Redesigning an antibody Fv against a DUF2093 domain-containing protein

The site on this DUF2093 domain-containing protein mixes a glycine-rich loop, many charged side chains and a few hydrophobic ones. A binder must bury what it can while replacing the hydrogen bonds that the polar groups would otherwise make with water. All structures and binding outcomes here come from computer prediction, and none is measured.

Target sequence: MNRFEGSGNREAKIRYLDGDFQIVLPGSHVTCATSGKLIPLDELRYWSVARQEPYADAEASFEGDKRAGILPNQRR

Starting Fv: VH: EVQLQQSGTVLARPGASVKMSCEASGYDFTYAEMHWVKQRPGQGLEWIGAINPYDGKTSYIQKFKGKAKLTAVTSTTSVYMELSSLTNEDSAVYYCTLEIGSLGFAYWGQGTLVTVSA VL: EIVLTQSPVTLSVTPGDSVSLSCRASRDVELDLHWFQQTSHESPRLLIKYAEILQSGIPSRFSGSGSGTDFTLSINSVETEDFGMYFCQQDFDLPITFGGGTKLEIK

Predicted complex (target, then binder):
């Protein structure tokens, strides 16, 4: 994705892997898929490989699993 | 929650200009690009262009260069699109949509209907 | 610019049928191909991102496959709420482009 060459404050394009992530296009941050909060790349700790989604914290990650139906046996 | 609220229906005459708005909330406004999409009645989706609110840089598809002008106002977290020299071909619904890398175009405004008639 | 060609233009089916919709790109777009649904007078709704990743909240009867130039959206056992327009979209390169759409209609 080659948008706005030379533009600052760009969101990074990330390939999420098991135990690591790959920077496809450089940027300063990603956006939490469930909360909308900005995650600086050096603070990125939570993501789903299957959904290719980053999460701001463990609670956001759990919410991601819940929305995707990964936790079907849990009481609501 | 991310929300995009667009301005209301516009009735305009050929040759006039129209300026419509997309007010954003629920995210850090300068950290995501805002895109605009045109849809004529019963037709498909056509990308117009995008603006990066951080520095105001824009990109347009060739057919909308000189036709559409995108601007961003950080104090009101709003993006504006101005369409000039209106013709009947400009009668359409215009959507703003937010690009978030992990989510693509997951968030859309409700659309602004523009009707151009004599 | 990258042209996306969708086929068929119209697909008439009975609820319960399983269907596949095609999108072909004029150039290699890797996995940067996304699918949208648009029903009634509503804004487009993202179904599938990056060719095969199901968006949160979208029923599991929807799935996507493909890479490069040939992509498929599949609906296993169509339900009445699924009738409407389906668009593919690429963001591999500017300008961003959409396919012309496939209309899924009740037979």
């Amino acid at each position: 994705m080659n948008r706005f060459e030379g533009s600052g404050n760009r969101e990074a394009k990330i390939r999420y892997l098991d135990g690591d992530f790959q920077i496809v296009l450089p940027g300063s941050h990603v956006t939490c898929a469930t909360s909308g909060k900005l995650i600086p790349l050096d603070e990125l700790r939570y993501w789903s490989v299957a959904r290719q989604e980053p999460y701001a914290d463990a609670e956001a990650s759990f919410e991601g699993d819940k929305r995707a139906g990964i936790l079907p046996n849990q009481r609501r | 929650e991310v929300q995009l609220q667009q301005s209301g229906t516009v009735l305009a005459r050929p040759g006039a200009s129209v300026k419509m708005s997309c007010e954003a909330s629920g995210y850090d406004f300068t950290y995501a690009e805002m895109h605009w999409v045109k849809q004529r009645p019963g037709q498909g989706l056509e990308w117009i262009g995008a603006i990066n609110p951080y520095d105001g840089k824009t990109s347009y598809i060739q057919k909308f260069k000189g036709k559409a002008k995108l601007t961003a106002v950080t104090s009101t977290t709003s993006v504006y699109m101005e369409l000039s020299s209106l013709t009947n071909e400009d009668s359409a619904v215009y959507y703003c949509t937010l690009e978030i890398g992990s989510l693509g175009f997951a968030y859309w405004g409700q659309g602004t209907l523009v009707t151009v008639s004599a | 610019e990258i042209v996306l060609t969708q086929s068929p233009v119209t697909l008439s089916v009975t609820p319960g049928d399983s269907v596949s919709l095609s999108c072909r790109a004029s150039r290699d777009v890797e996995l940067d191909l996304h699918w949208f649904q648009q029903t009634s007078h509503e804004s487009p709704r993202l179904l599938i991102k990056y060719a095969e990743i199901l968006q949160s909240g979208i029923p599991s009867r929807f799935s996507g496959s493909g890479s490069g130039t040939d992509f498929t959206l599949s609906i296993n056992s169509v339900e009445t709420e699924d009738f409407g327009m389906y668009f593919c979209q690429q963001d591999f390169d500017l300008p961003i482009t959409f396919g012309g759409g496939t209309k899924l209609e009740i037979k």

H: marks the binder's heavy chain and L: its light chain, and unprefixed residues belong to the target. Numbering is sequential along each chain and follows no antibody scheme. Each design is made from, and compared with, the best design so far.

Design 1. Should H:S102→H and L:D93→S be made, recognition of the target is predicted to deteriorate. The serine in CDR-H3 rests against P54, while the aspartate in CDR-L3 has no lasting contact. The variant cannot be placed reliably on the target, so no contacts explain the loss, and the starting design stays.

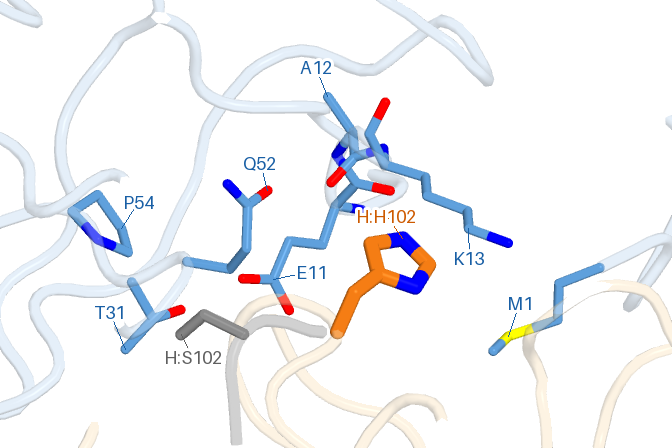
H:S102→H overlaid on the earlier pose near E11, K13 and P54, with the old side chain gray, the new one orange and target residues blue. Dashes in these pictures mark polar contacts in a single prediction; some don't hold up in repeat predictions, and the text doesn't count them.

Design 2. The L:L31→F, L:L94→F variant is predicted to bind about as well as the starting design. The phenylalanines do what the leucines did, grazing R15 from CDR-L1 and lying against R3 from CDR-L3, while H:S102 leaves P54. The larger side chains find no new partners, and neither is kept.

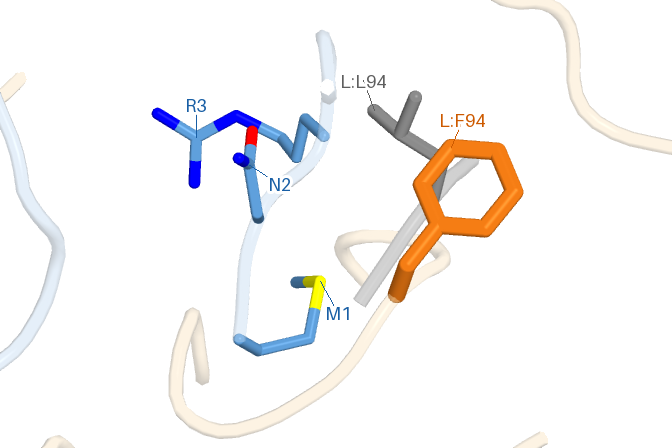
L:L94→F with target residues M1, N2 and R3.

Design 3. My read on H:S102→W is a probable gain in predicted affinity. Where serine met only P54, tryptophan lies against R3, K13 and L25 and hydrogen-bonds to the E11 backbone. An indole plausibly suits this spot because it pairs a broad face for long side chains with an NH for a backbone carbonyl. The pose shifts, costing contacts with L38, H29 and G8, and the mutation is carried forward.

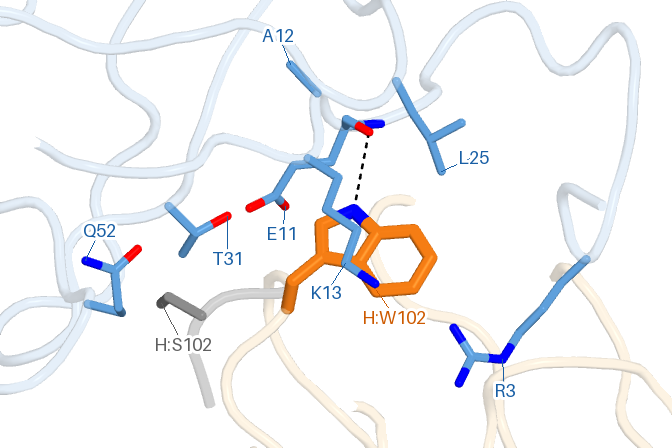
H:S102→W with R3, E11, K13 and L25.

Design 4. With H:N52→Y and L:S56→N, the modelled hold on the target tightens. In CDR-H2, asparagine met only F4, whereas tyrosine also covers S7 and R10 and hydrogen-bonds to the N9 backbone. Elsewhere H:E33 gains a salt bridge to R10, H:H35 meets R3 and H:Y54 regains G8. Position L:56 brushes R67 and A68 either way, so the tyrosine is the likelier cause, though it is not tested alone. Both are kept.

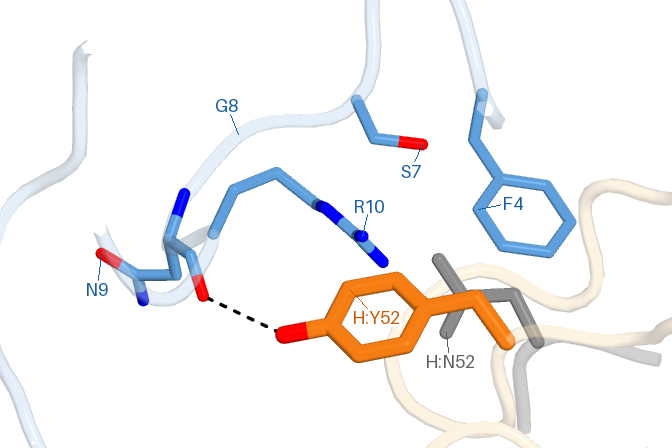
H:N52→Y beside F4 and the loop from S7 to R10.

Design 5. With H:E33→K and H:Y52→V in place, predicted binding falls steeply, and no dependable complex emerges. The glutamate in CDR-H1 formed salt bridges with R3 and R10, which lysine would be expected to repel. Valine lacks tyrosine's reach and hydroxyl. Either could account for the loss, and both are dropped.

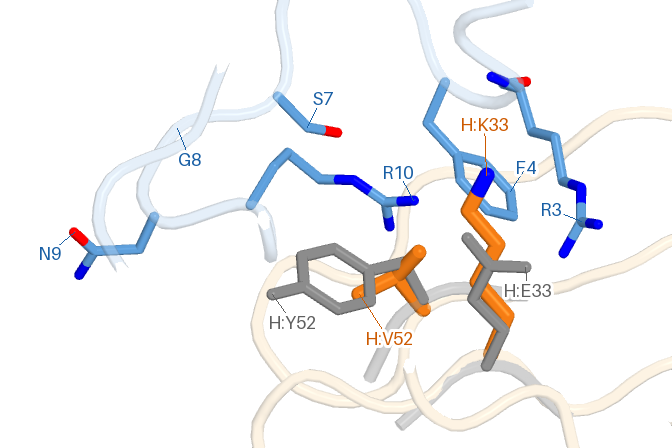
H:Y52→V and H:E33→K overlaid on the earlier pose, with R3, F4, N9 and R10.

Design 6. With H:Y54→F in place, the binder plausibly binds the same, according to the prediction. This CDR-H2 ring still covers G8 and N9 but loses its hydrogen bond to N9. The hydroxyl seems to add little, perhaps because water serves N9 equally well. The tyrosine stays.

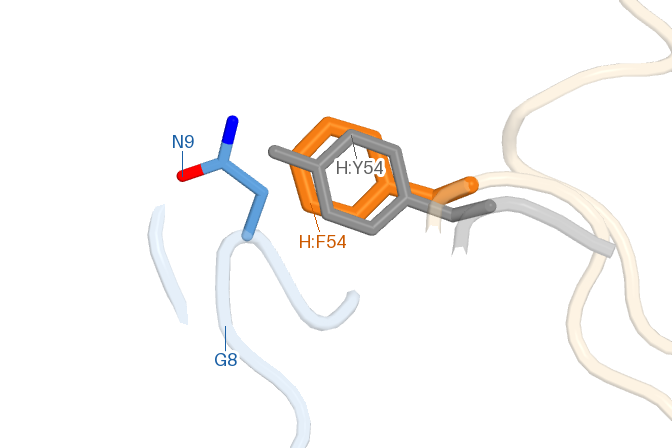
H:Y54→F with G8 and N9.

Design 7. Should H:H35→Y and L:Y50→D be made, recognition is expected to deteriorate sharply. The CDR-H1 histidine touched and hydrogen-bonded to R3, while the CDR-L2 tyrosine skimmed K13. A larger ring may crowd R3, but without a trustworthy model of the complex that remains a guess. Neither is kept.

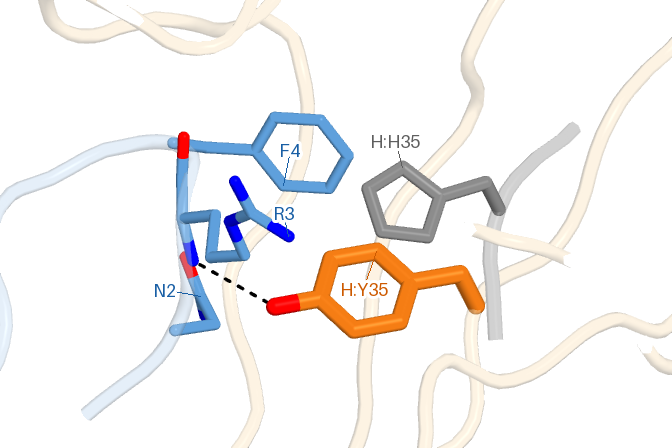
H:H35→Y with N2, R3 and F4.

Design 8. The H:E33→D, H:F105→L variant is a stronger predicted binder than the best design so far. The shorter acid keeps F4 and the R10 salt bridge but gives up the one to R3. H:Y52 adds a hydrogen bond to the G8 backbone, and H:A50 slips off F4. Position H:105 makes no persistent target contact, so any effect it has is presumably indirect, through CDR-H3. The pair is carried forward, with the credit unresolved.

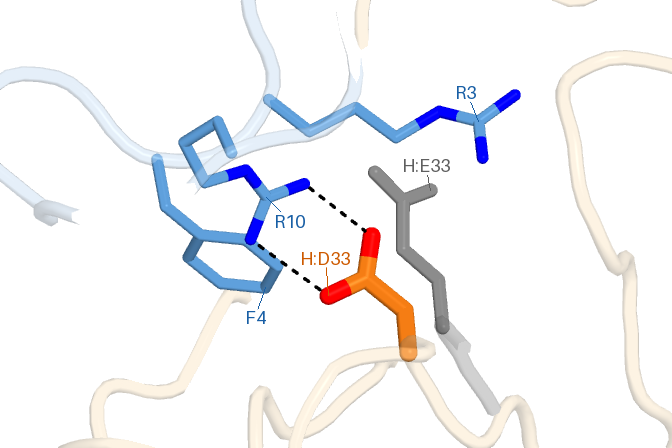
H:E33→D with R3, F4 and R10.

Design 9. For H:I51→T with H:L103→I, the prediction reads as a large loss in affinity. The isoleucine in CDR-H2 hardly reached F4, and the leucine in CDR-H3 sat against A33. Added polarity at H:51 or branching near the backbone at H:103 might disturb a loop, but the docking is too uncertain to show a cause. Both are discarded.

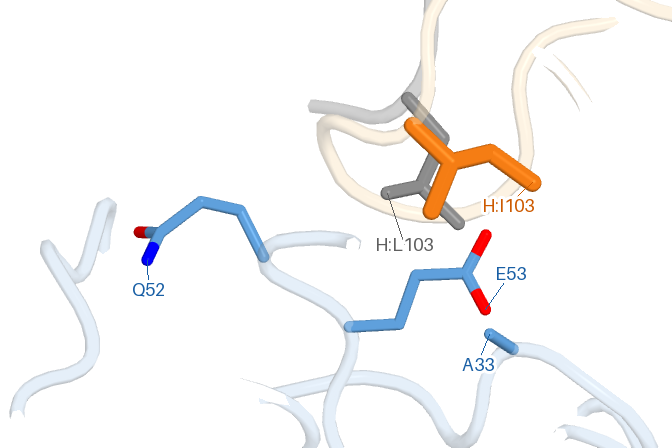
H:L103→I with A33, Q52 and E53.

Design 10. With H:D55→Q and L:L94→W, the computed hold loosens greatly, leaving no credible binding arrangement. The CDR-H2 aspartate hydrogen-bonded to S7, and the leucine lay against R3. Glutamine changes both charge and reach, and tryptophan may be too large, although phenylalanine was tolerated there in design 2. Neither is kept.

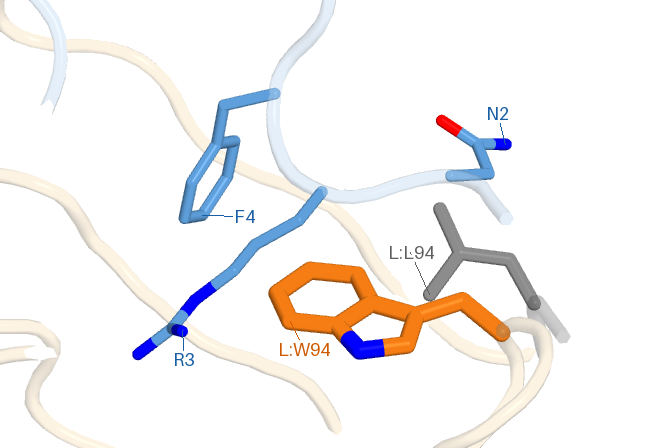
L:L94→W with N2, R3 and F4.

Design 11. With H:A50→E and L:Y50→W in place, predicted binding drops a long way. The tryptophan makes fuller contact than tyrosine, against K13 and Q52, and the light chain gains backbone hydrogen bonds to R51 and N2. But the glutamate only grazes R3, and nearby H:Y52 loses F4, S7 and its bond to G8. A bulky, poorly paired charge replacing alanine may be what unsettles CDR-H2. Both are dropped.

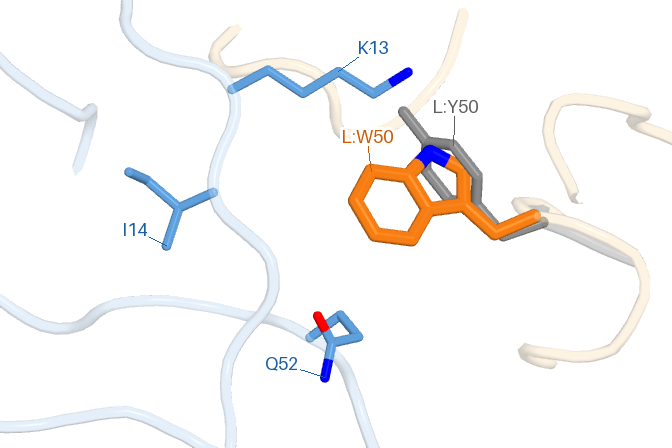
L:Y50→W with K13, I14 and Q52.

Design 12. With H:L103→Q and L:L94→G, the binder plausibly binds better, going by the model. Glutamine trades leucine's contact with A33 for a hydrogen bond to the Q52 backbone. Glycine nearly lets go of R3, which loses H:W102 and its salt bridges to H:E99 and L:D91 but meets the framework residue H:W47. H:A50 and H:K57 now touch F4. Removing a side chain may give the target's N-terminus room to settle, though neither mutation is isolated. Both are carried forward.

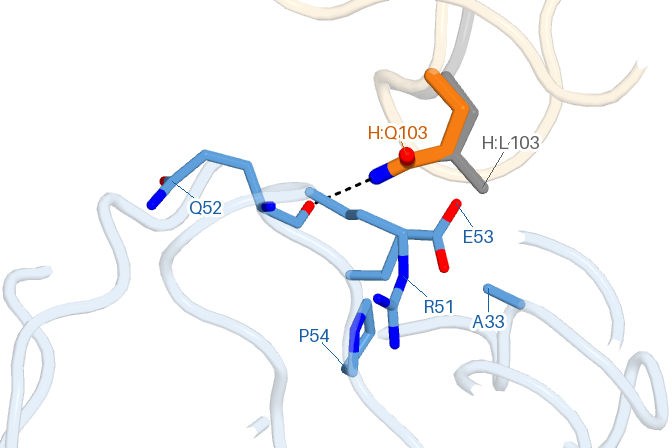
H:L103→Q with A33, R51 and Q52.

Design 13. Should H:W102→M and L:I96→L be made, predicted recognition deteriorates. Methionine keeps K13 but loses L25 and the hydrogen bonds to the E11 and A12 backbone, consistent with a need for the indole's shape and NH. In CDR-L3, leucine leaves R3 and just brushes N2, while H:W47 and H:S59 also lose R3. Both losses may matter, and neither mutation is kept.

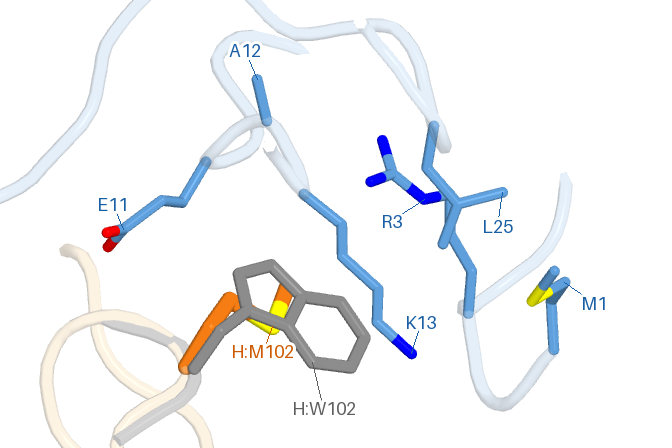
H:W102→M with E11, A12, K13 and L25.

Design 14. The H:Y54→F, H:K57→L variant is predicted to be a far weaker binder than the best design so far. Phenylalanine again loses the N9 hydrogen bond, and leucine touches F4 as lysine did. H:W47 and H:S59 lose R3, and L:K49 loses its bond to R51. Since H:Y54→F alone was neutral on an earlier background, suspicion falls on H:57, though its own contacts do not explain the drop. Both are discarded.

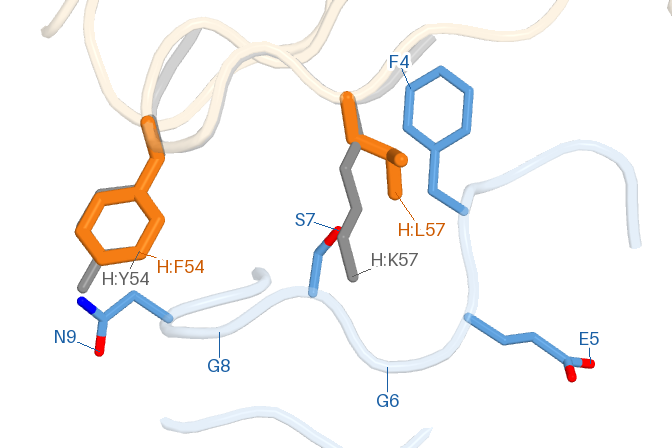
H:K57→L and H:Y54→F with F4, G8 and N9.

Design 15. My read on H:Y52→H with L:E30→D is a large predicted loss in affinity. Histidine keeps F4, R10 and the G8 bond and adds a hydrogen bond to R10, but gives up S7 and the N9 backbone. The bonds from H:Y54 to N9 and L:K49 to R51 also go. In CDR-L1, aspartate turns a faint contact with R15 into a salt bridge, which apparently cannot offset the looser fit on the loop. Neither is kept.

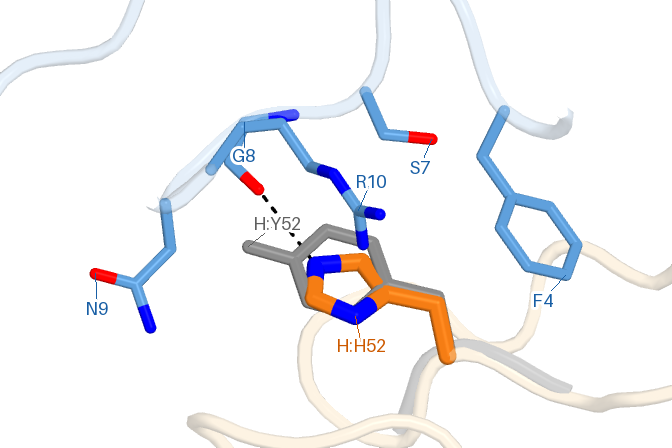
H:Y52→H with F4, S7, G8, N9 and R10.

Design 16. With H:G101→L and H:Q103→L, the modelled hold loosens considerably. Where glycine skimmed E11 and T31, leucine lies against E11 and K13 and hydrogen-bonds to E11 through its backbone. Next door, H:W102 loses L25 and both backbone bonds, suggesting that the leucine displaces it. H:103 also loses its Q52 bond. Contacts regained with L38, H29 and R3 do not compensate, and both mutations are dropped.

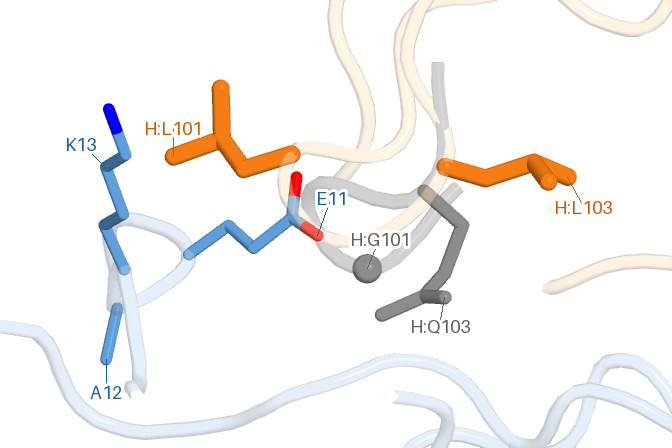
H:G101→L and H:Q103→L with E11, A12 and K13, the old binder overlaid on the new pose.

Design 17. With H:Y31→R and L:F92→R in place, predicted binding falls. In CDR-H1, arginine swaps tyrosine's contact with N9 for a hydrogen bond to its backbone. In CDR-L3, a faint contact with M1 becomes a bond between backbones. R3 gains H:H35 and H:E99, but H:Y52 loses F4 and G8, and H:Y54 loses G8. The weaker grip of CDR-H2 may outweigh the new bonds, and neither mutation is kept.

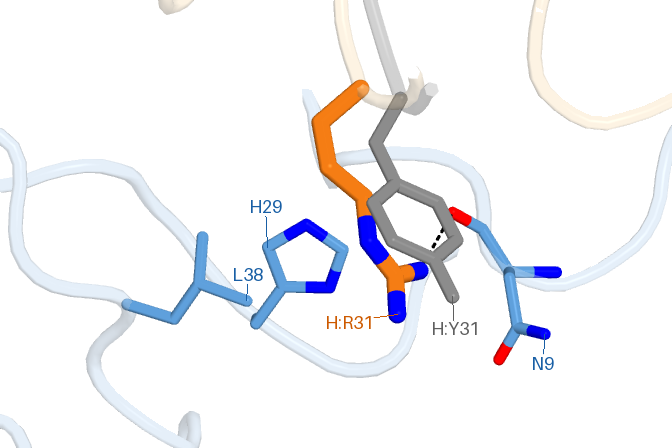
H:Y31→R with N9, H29 and L38.

The best overall is design 12, which has a confidently modelled interface and is predicted to bind far better than the start. It carries H:E33→D, H:N52→Y, H:S102→W, H:L103→Q, H:F105→L, L:S56→N and L:L94→G.

Final Fv: VH: EVQLQQSGTVLARPGASVKMSCEASGYDFTYADMHWVKQRPGQGLEWIGAIYPYDGKTSYIQKFKGKAKLTAVTSTTSVYMELSSLTNEDSAVYYCTLEIGWQGLAYWGQGTLVTVSA VL: EIVLTQSPVTLSVTPGDSVSLSCRASRDVELDLHWFQQTSHESPRLLIKYAEILQNGIPSRFSGSGSGTDFTLSINSVETEDFGMYFCQQDFDGPITFGGGTKLEIK

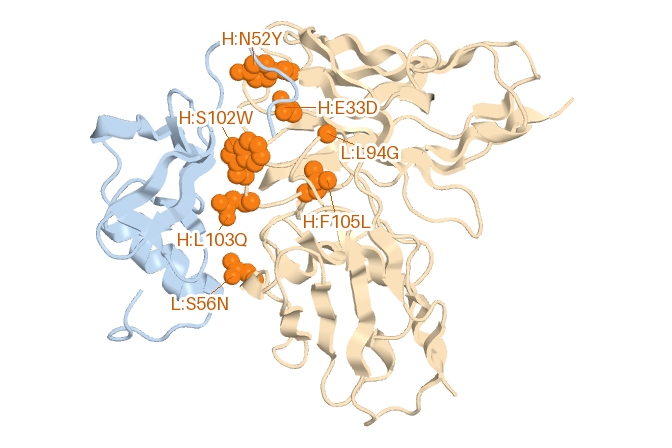
The whole final complex, with the target pale blue, the binder pale orange and the side chains that differ from the start as orange spheres.

The predictions favor two aromatic anchors that also hydrogen-bond to the target's backbone. Tryptophan at H:102, the only gain isolated by a single mutation, covers K13 and L25 and bonds to E11 and A12. Tyrosine at H:52 spans F4 to R10. Around them, the favored design has a short acid at H:33 facing R10, a ring at H:54 over G8 and N9, glutamine at H:103 for the Q52 backbone, and small residues at H:50, H:101 and L:94. It also retains H:D55 at S7, H:K57 at F4, H:W47 and L:I96 at R3, and salt bridges from L:D32 to K13 and L:K49 to E53.

Although the evidence comes from paired mutations, the predictions argue against shrinking either anchor, crowding it with a larger neighbor, or placing positive charge opposite R3 and R10. New hydrogen bonds or salt bridges elsewhere are not favored when they come at the anchors' expense.